# Fitting a nanobody to an acidic, aromatic surface

How does a protein grip a surface where oily rings sit beside charged groups? Covering a ring is usually favorable, but taking water away from a charge is costly unless a polar partner replaces it. Our target, a DUF4258 domain-containing protein from an Anaerolineae bacterium, poses this problem across its helices, strands and loops.

Target sequence: MTHIIRAHNIDYIVRVHALDNMRERFISDELVIKTLEEGELIEQAHGNDLCELHYFDDYFQEIVVIRVAVNEPQKAIITVIDDTRPKKE

Starting nanobody (VHH): QVQLQESGGGLVQTGGSLRLSCKASGRTGSIYKMAWSRQAPGKQREFVASIDLIDGSTYYSGSVKGRFTVSRDNAKETVYLQMNDLKPEDSAVYYCAARAPLDYYDSGEIEHYWGRGTQVTVSS

The two are predicted to dock like this:
Amino acid sequence: MTHIIRAHNIDYIVRVHALDNMRERFISDELVIKTLEEGELIEQAHGNDLCELHYFDDYFQEIVVIRVAVNEPQKAIITVIDDTRPKKE
Amino acid sequence: QVQLQESGGGLVQTGGSLRLSCKASGRTGSIYKMAWSRQAPGKQREFVASIDLIDGSTYYSGSVKGRFTVSRDNAKETVYLQMNDLKPEDSAVYYCAARAPLDYYDSGEIEHYWGRGTQVTVSS
């Protein structure tokens, strides 16, 4: 079964690993799209783009962090990560 | 809709222990993180402890680490806060929160479900 996410008017094939992570952490297609379209590009090398979207959660004292890695030559979403971390002082 | 109800608060002497419970009810199937916070009169609400319901990891504020333990019932939607070696500065209303699923938000805000709180009073 092929899962496709459309962002920036480009169809990306979601690799199985990324889809498994999305399901485990309840990350929607819409949040992945938002990360690609509105997130910060934090790394770009050798055809791979890593985009990050984050929100501060005051109740949990965490920075909720979603990262999406895309291989642009293949038009593939290769990783979706919940990299949420505590807010340190 | 998810409803959270705290219980187990009360009056205890310094050095004593209490165990708080937070029971989740309603559509609880996608709750994956829960936390405890507290607020004393005239003070800002502060984070106490959290638990990730998927992998079991926990996090504690520095003020309670080593004295408080957060845990959950594996068969139920209940989270506990075991509070040991209680001090007068632990007196507060304790609140339970659950993080809503990570969904697309126009505002970029994370939604939570809330309890009404339970009072903990630690006497000298």

Every structure and binding outcome here comes from computational prediction, with nothing measured. Numbering runs sequentially along each chain, without an antibody scheme, and residues belong to the binder unless marked as the target's. Each variant is built on the best design so far.

## CDR3 and the neighboring loops

Would R99H with L102I make the starting design bind any differently?

Result: Yes, more weakly, by prediction. In CDR3, Arg99 forms salt bridges with target Asp57 and Glu62 and rests against target Phe60, while Leu102 touches target Val64. The variant cannot be placed reliably. Histidine, shorter and mostly neutral, probably cannot span both acids, though either swap could be responsible.

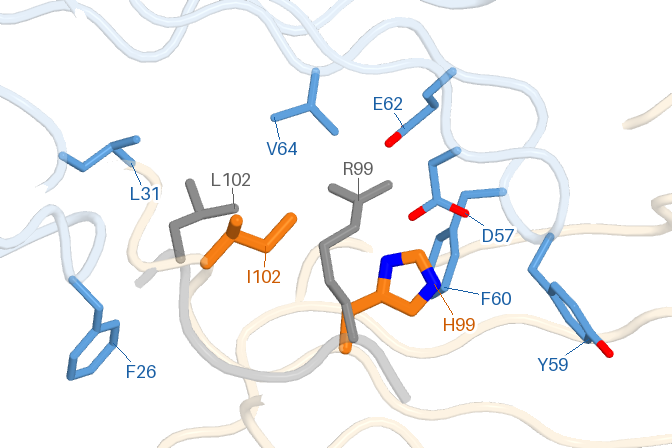
R99H and L102I are overlaid on the earlier pose near target Asp57, Glu62 and Val64, with old side chains gray, new ones orange and target residues blue. Dashes in these pictures mark polar contacts in a single prediction; a bond that most other predictions lack is treated as absent in the text.

Do A98P and Y105V weaken or strengthen the grip?

Result: They weaken the predicted grip. Ala98 only grazes target Phe60, and Tyr105 has no steady partner. With the new pose uncertain, these sparse CDR3 contacts explain little, although proline might distort the loop's base.

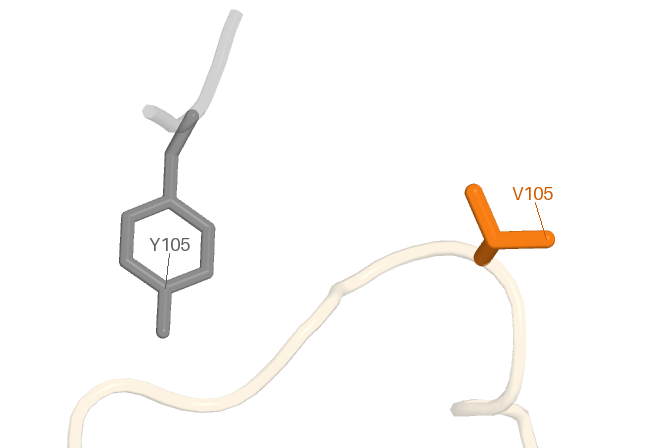
Y105V is overlaid on the earlier pose, with no target residue close enough to draw.

Would S50N with L102I improve our binder?

Result: No, it is a predicted setback. Ser50 in CDR2 lies against target Phe60, and Leu102 against target Val64. No dependable pose emerges. Asparagine may crowd the ring, or isoleucine's earlier branching may fit poorly; the pair leaves this open.

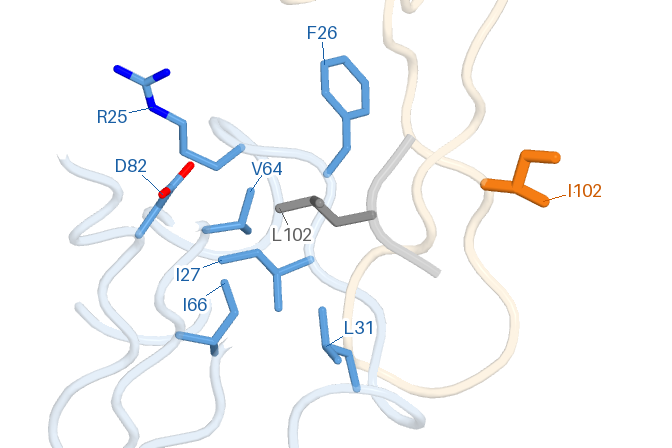
L102I is overlaid on the earlier pose near target Leu31, Val64 and Ile66.

Would Y104P alone change binding?

Result: Yes, computed binding is weaker. Tyr104 in CDR3 leans on Glu30 and Lys34 of a target helix. Proline removes the aromatic ring and constrains the backbone, and without a trustworthy new pose, either remains a plausible cause.

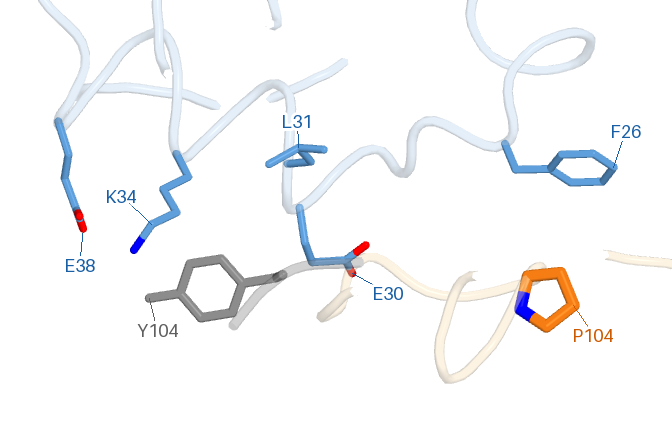
Y104P is overlaid on the earlier pose beside target Glu30 and Lys34.

What do Y32I and G108W do to the grip?

Result: They strengthen it in the model, and both carry forward. In CDR1, Tyr32 touches target Phe26, whereas Ile32 reaches target Arg25 too. In CDR3, Gly108 barely meets target Tyr55, but Trp108 settles against it. Covering more nonpolar surface probably helps, though we cannot divide the credit.

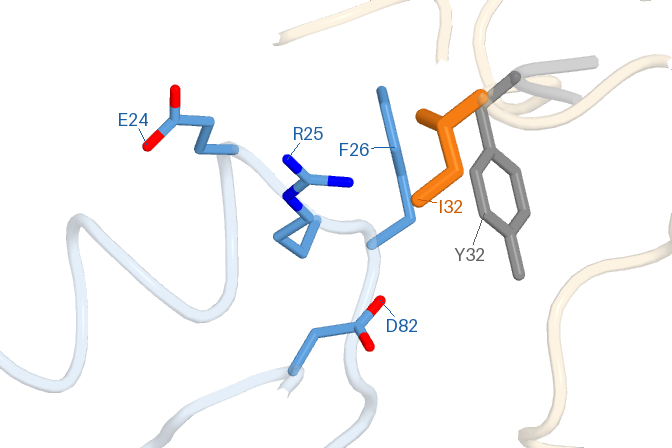
Y32I is shown beside target Arg25 and Phe26.

## Around the target's aromatic loop and adjoining strands

Would A98L, D103Q, Y105L and H112F improve on the best design so far?

Result: No, they bring a large predicted setback. Before these CDR3 swaps, Ala98 brushes target Phe60, Asp103 meets target Ser28, and Tyr105 now touches target Lys34 and Tyr55. His112 hydrogen-bonds to target Asp57 while nestling against target Tyr59 and Phe60. Phenylalanine cannot make that bond, but four swaps and an unresolved pose prevent a firm explanation.

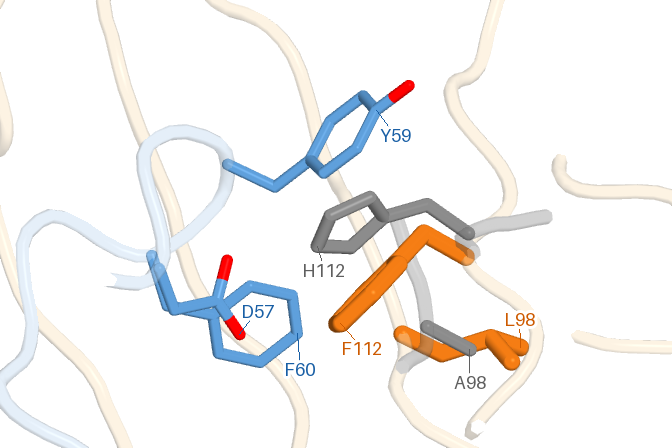
H112F and A98L are shown with target Asp57, Tyr59 and Phe60.

Would K33M, D52Y, W108I and H112F leave binding any different?

Result: Yes, it is predicted to be far weaker. Lys33 in CDR1 pairs with target Glu62, and Asp52 in CDR2 with target Arg25. Both binder charges disappear, along with the Trp108 ring on target Tyr55 and the His112 group that bonds to target Asp57. The model finds no convincing placement, plausibly because several target charges lose partners at once.

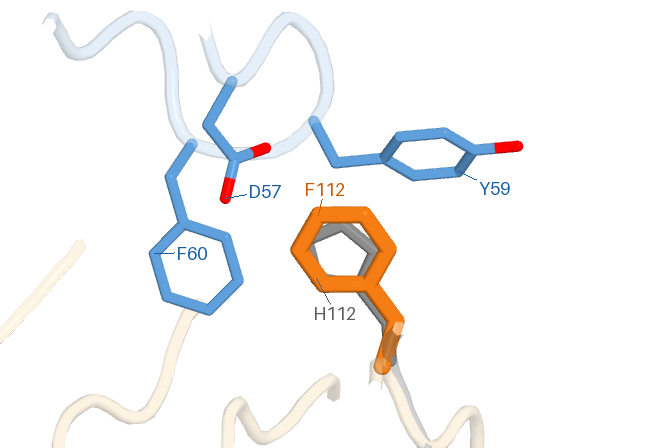
H112F is overlaid on the earlier pose near target Asp57, Tyr59 and Phe60.

Do S30T, I32L, Y59F and H112Q loosen or tighten the grip?

Result: They greatly loosen the modelled grip. Ser30 and Ile32 cover target Phe26, Ile32 also meets target Arg25, and the binder's own Tyr59 touches target Pro86. Those three replacements are chemically mild, while glutamine removes the His112 ring from the target's aromatic loop. The new arrangement is uncertain, and this variant alone cannot assign blame.

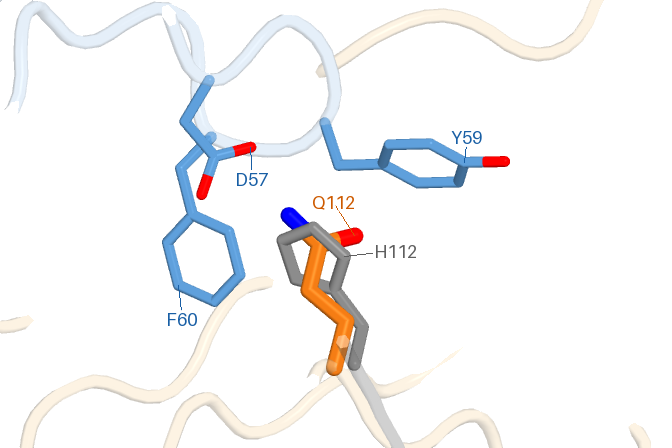
H112Q is overlaid on the earlier pose near target Asp57, Tyr59 and Phe60.

Would L102Y with W108M be an upgrade?

Result: No, it is a lateral move in the prediction and is not kept. Leu102 touches target Leu31, Val64 and Ile66. Tyr102 keeps the first two, adds target Ile27, hydrogen-bonds to target Asp82, and makes backbone hydrogen bonds with target Phe26 and Ser28. Met108 retains target Tyr55 and adds target Lys34. The new contacts bring no net gain, perhaps because burying polar groups has its own cost.

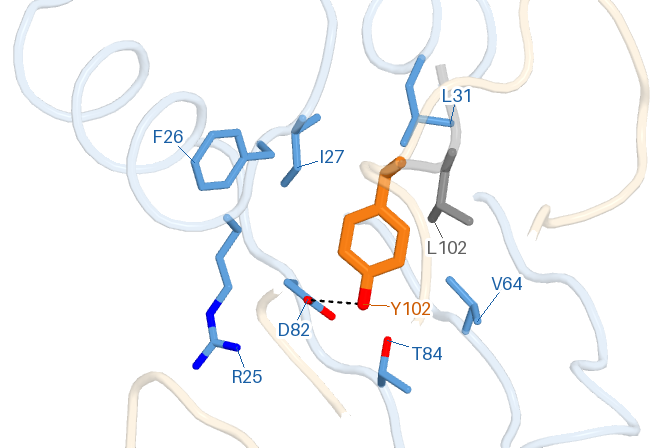
L102Y is shown among target Phe26, Ile27, Leu31, Val64 and Asp82.

Would H112Q by itself alter binding?

Result: Yes, expected binding is far weaker. The binder has no reliable pose after this single swap, which could also account for the earlier loss involving H112Q. Glutamine can hydrogen-bond, so polarity alone seems insufficient. Histidine probably suits the site by offering both a donor for target Asp57 and a compact ring for target Tyr59 and Phe60.

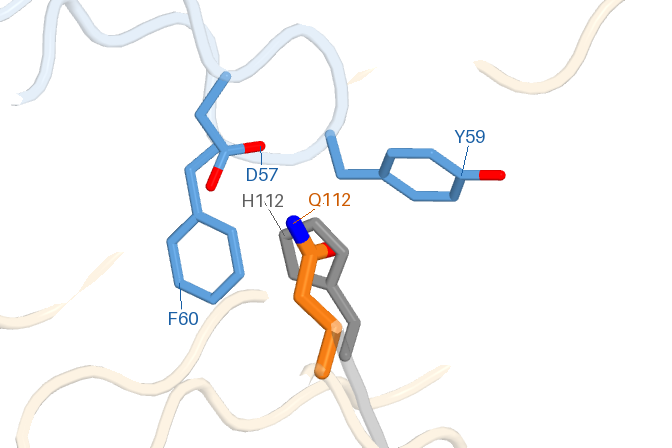
H112Q is superimposed on the earlier pose beside target Asp57, Tyr59 and Phe60.

Does A97I weaken or strengthen the hold?

Result: It strengthens the computed hold and is kept. At the base of CDR3, Ala97 scarcely reaches target Phe60, while Ile97 presses against it. The larger hydrocarbon likely fills spare room beside the ring, outweighing a lost contact between Ile32 and target Arg25.

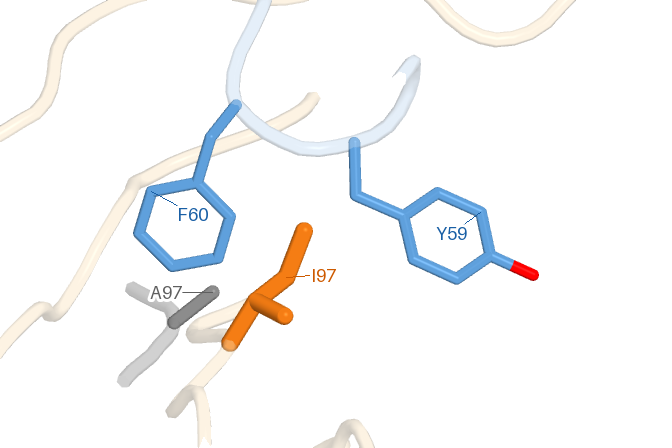
A97I is shown beside target Tyr59 and Phe60.

Would I54T, Y105D, W108S and H112Y give us a better binder?

Result: No, the predicted setback is large. Going in, Ile54 touches target Arg25, Tyr105 touches target Glu30, and Trp108 covers target Lys34, Leu53 and Tyr55. The swaps shrink all three and may set one acid against another. Tyrosine may also be too long to copy the bond from His112 to target Asp57. Lacking a credible pose, we cannot separate these possibilities.

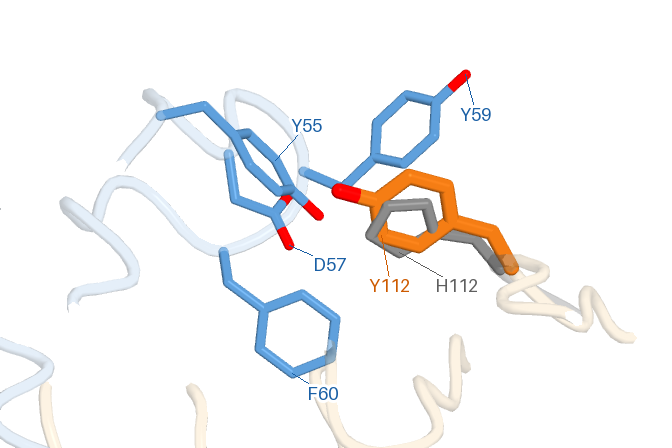
H112Y is overlaid on the earlier pose near target Tyr55, Asp57, Tyr59 and Phe60.

## The charged contacts and their surroundings

Would S30W, Y59R, Y105R and E111K change how the nanobody binds?

Result: Yes, it is predicted to bind more strongly, and all four carry forward. Trp30, like the serine before it, lies on target Phe26. In CDR2, Arg59 keeps tyrosine's contact with target Pro86, adding a salt bridge to target Glu62 and hydrogen bonds to the backbone of target Phe60 and Gln61. Arg105 gives up the contact with target Glu30, and position 111 has no steady partner before or after.

Elsewhere, Ile32 and Asp55 regain their contacts with target Arg25, and Pro101 meets target Phe26. Arg59 offers an attractive explanation on this acidic patch, but its contribution is not isolated.

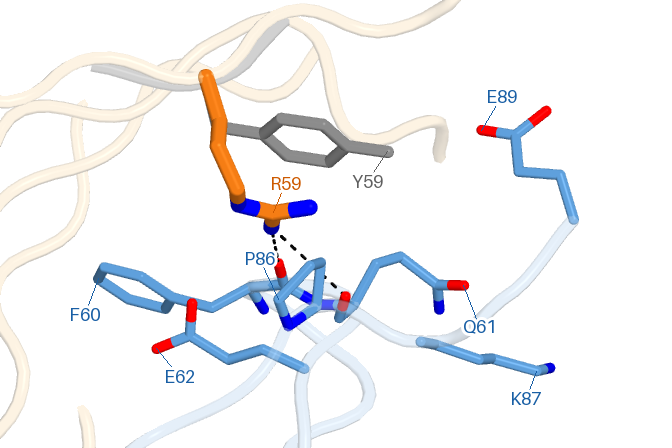
Y59R is shown with target Phe60, Gln61, Glu62 and Pro86.

How does the grip respond to K33R, D52Q, I97R and I110Y?

Result: It weakens sharply in the prediction. Lys33 and Asp52 pair with target Glu62 and Arg25, respectively. Ile97 touches target Phe60, and Ile110 fits against target Tyr55, Asp57 and Val64. The variant's position is unresolved, but removing an acid, putting a charge in an oily spot and enlarging a fitted side chain could each hurt.

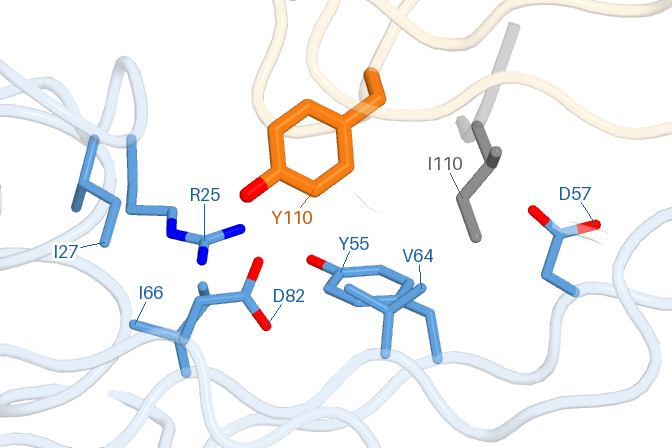
I110Y is overlaid on the earlier pose near target Tyr55, Asp57 and Val64.

Would D52F alone improve the design?

Result: No, it is a major computed setback. Phenylalanine cannot replace the salt bridge from Asp52 to target Arg25, and the model cannot place the binder with confidence. The charge probably matters, since the variants carrying tyrosine or glutamine here also fare badly, though added bulk may contribute.

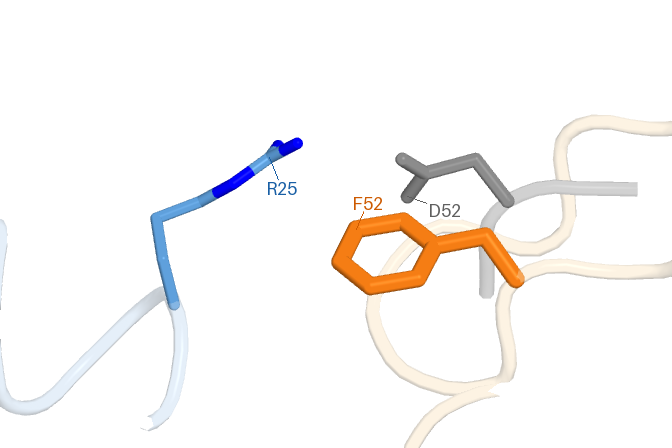
D52F is shown beside target Arg25.

## CDR3 against the target's helix and strands

Would D55G, Y104I, W108T and I110L make any difference to binding?

Result: Yes, modelled binding is weaker. Gly55 loses the salt bridge to target Arg25. Trp108 spans target Glu30, Leu31, Lys34 and Tyr55, whereas Thr108 only skims the last, and Leu110 lets go of target Val64. Ile104 adds target Leu31 and Lys34 to tyrosine's contact with target Glu30, apparently too little to compensate.

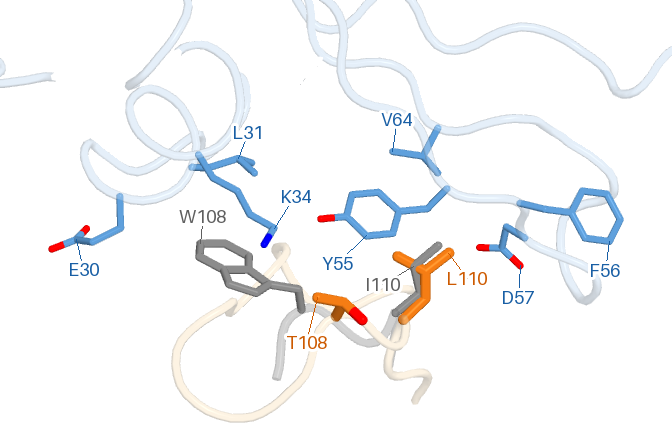
I110L and W108T are shown with target Leu31, Lys34, Tyr55, Asp57 and Val64.

Does I110V tighten or loosen the grip?

Result: It loosens the predicted grip. Ile110 reaches target Tyr55, Asp57 and Val64, while valine, one carbon smaller, merely grazes the first. Ile32 also loses target Arg25, and Tyr104 loses target Glu30. Isoleucine's reach may therefore help seat the wider interface.

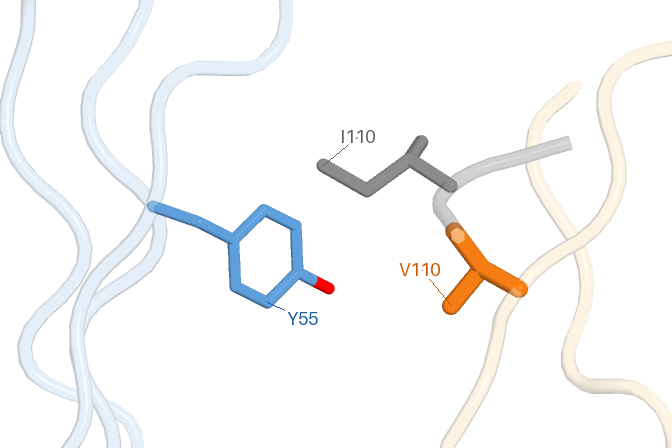
I110V is shown beside target Tyr55, with the old binder overlaid on the new pose.

Would G29A, S50L, R99K and L102F improve on the best design so far?

Result: No, they are a severe predicted setback. Position 29 still brushes target Phe26, Leu50 still meets target Phe60, and Lys99 keeps both of arginine's salt bridges but loses target Val64. Phe102 has no steady partner, where Leu102 touches target Leu31 and Tyr55.

Although Ile54 gains target Phe26, Ile32 loses target Arg25, Trp108 loses target Tyr55, and Ile110 loses target Asp57. Preserving charge pairs seems insufficient when the surrounding fit slips.

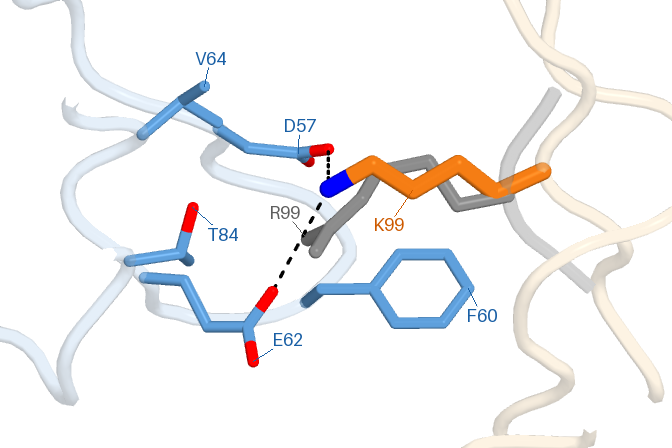
R99K is shown with target Asp57, Phe60, Glu62 and Val64.

## The whole interface

The overall best design carries S30W, Y32I, Y59R, A97I, Y105R, G108W and E111K. Its interface is modelled with confidence, and its predicted binding is far better than at the start.

Final sequence: QVQLQESGGGLVQTGGSLRLSCKASGRTGWIIKMAWSRQAPGKQREFVASIDLIDGSTRYSGSVKGRFTVSRDNAKETVYLQMNDLKPEDSAVYYCIARAPLDYRDSWEIKHYWGRGTQVTVSS

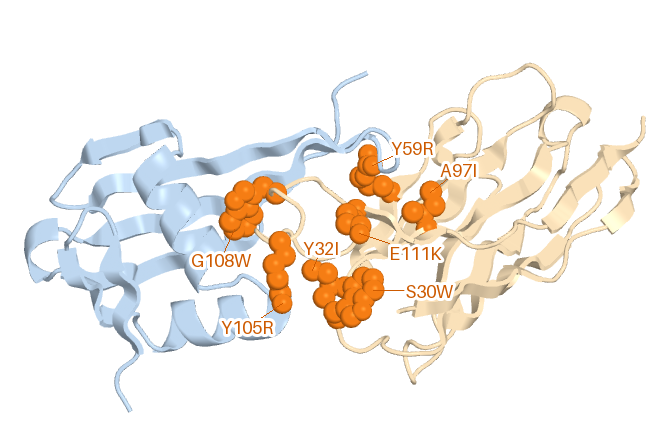
The final complex shows the target in pale blue and the binder in pale orange, with side chains that differ from the start as orange spheres.

What, then, does this target want? The predictions favor close packing around its exposed rings: Ile97 and framework Phe47 on target Phe60, framework Trp114 on target Tyr59, Trp108 and Ile110 on target Tyr55, and Trp30 and Ile32 on target Phe26. They also favor partners for its charges: acidic Asp52 and Asp55 for target Arg25, basic Lys33, Arg59 and Arg99 for target Glu62, and Arg99 with the hydrogen-bonding ring of His112 for target Asp57.

Single swaps give the clearest support for Asp52, Ile97, Ile110 and His112, and against proline at position 104. The other preferences rest on grouped swaps or modelled contacts alone. By these predictions, avoid replacing His112, trading the Asp52 charge for a neutral side chain, or shortening Ile110, and add bulk only where there is room to fill.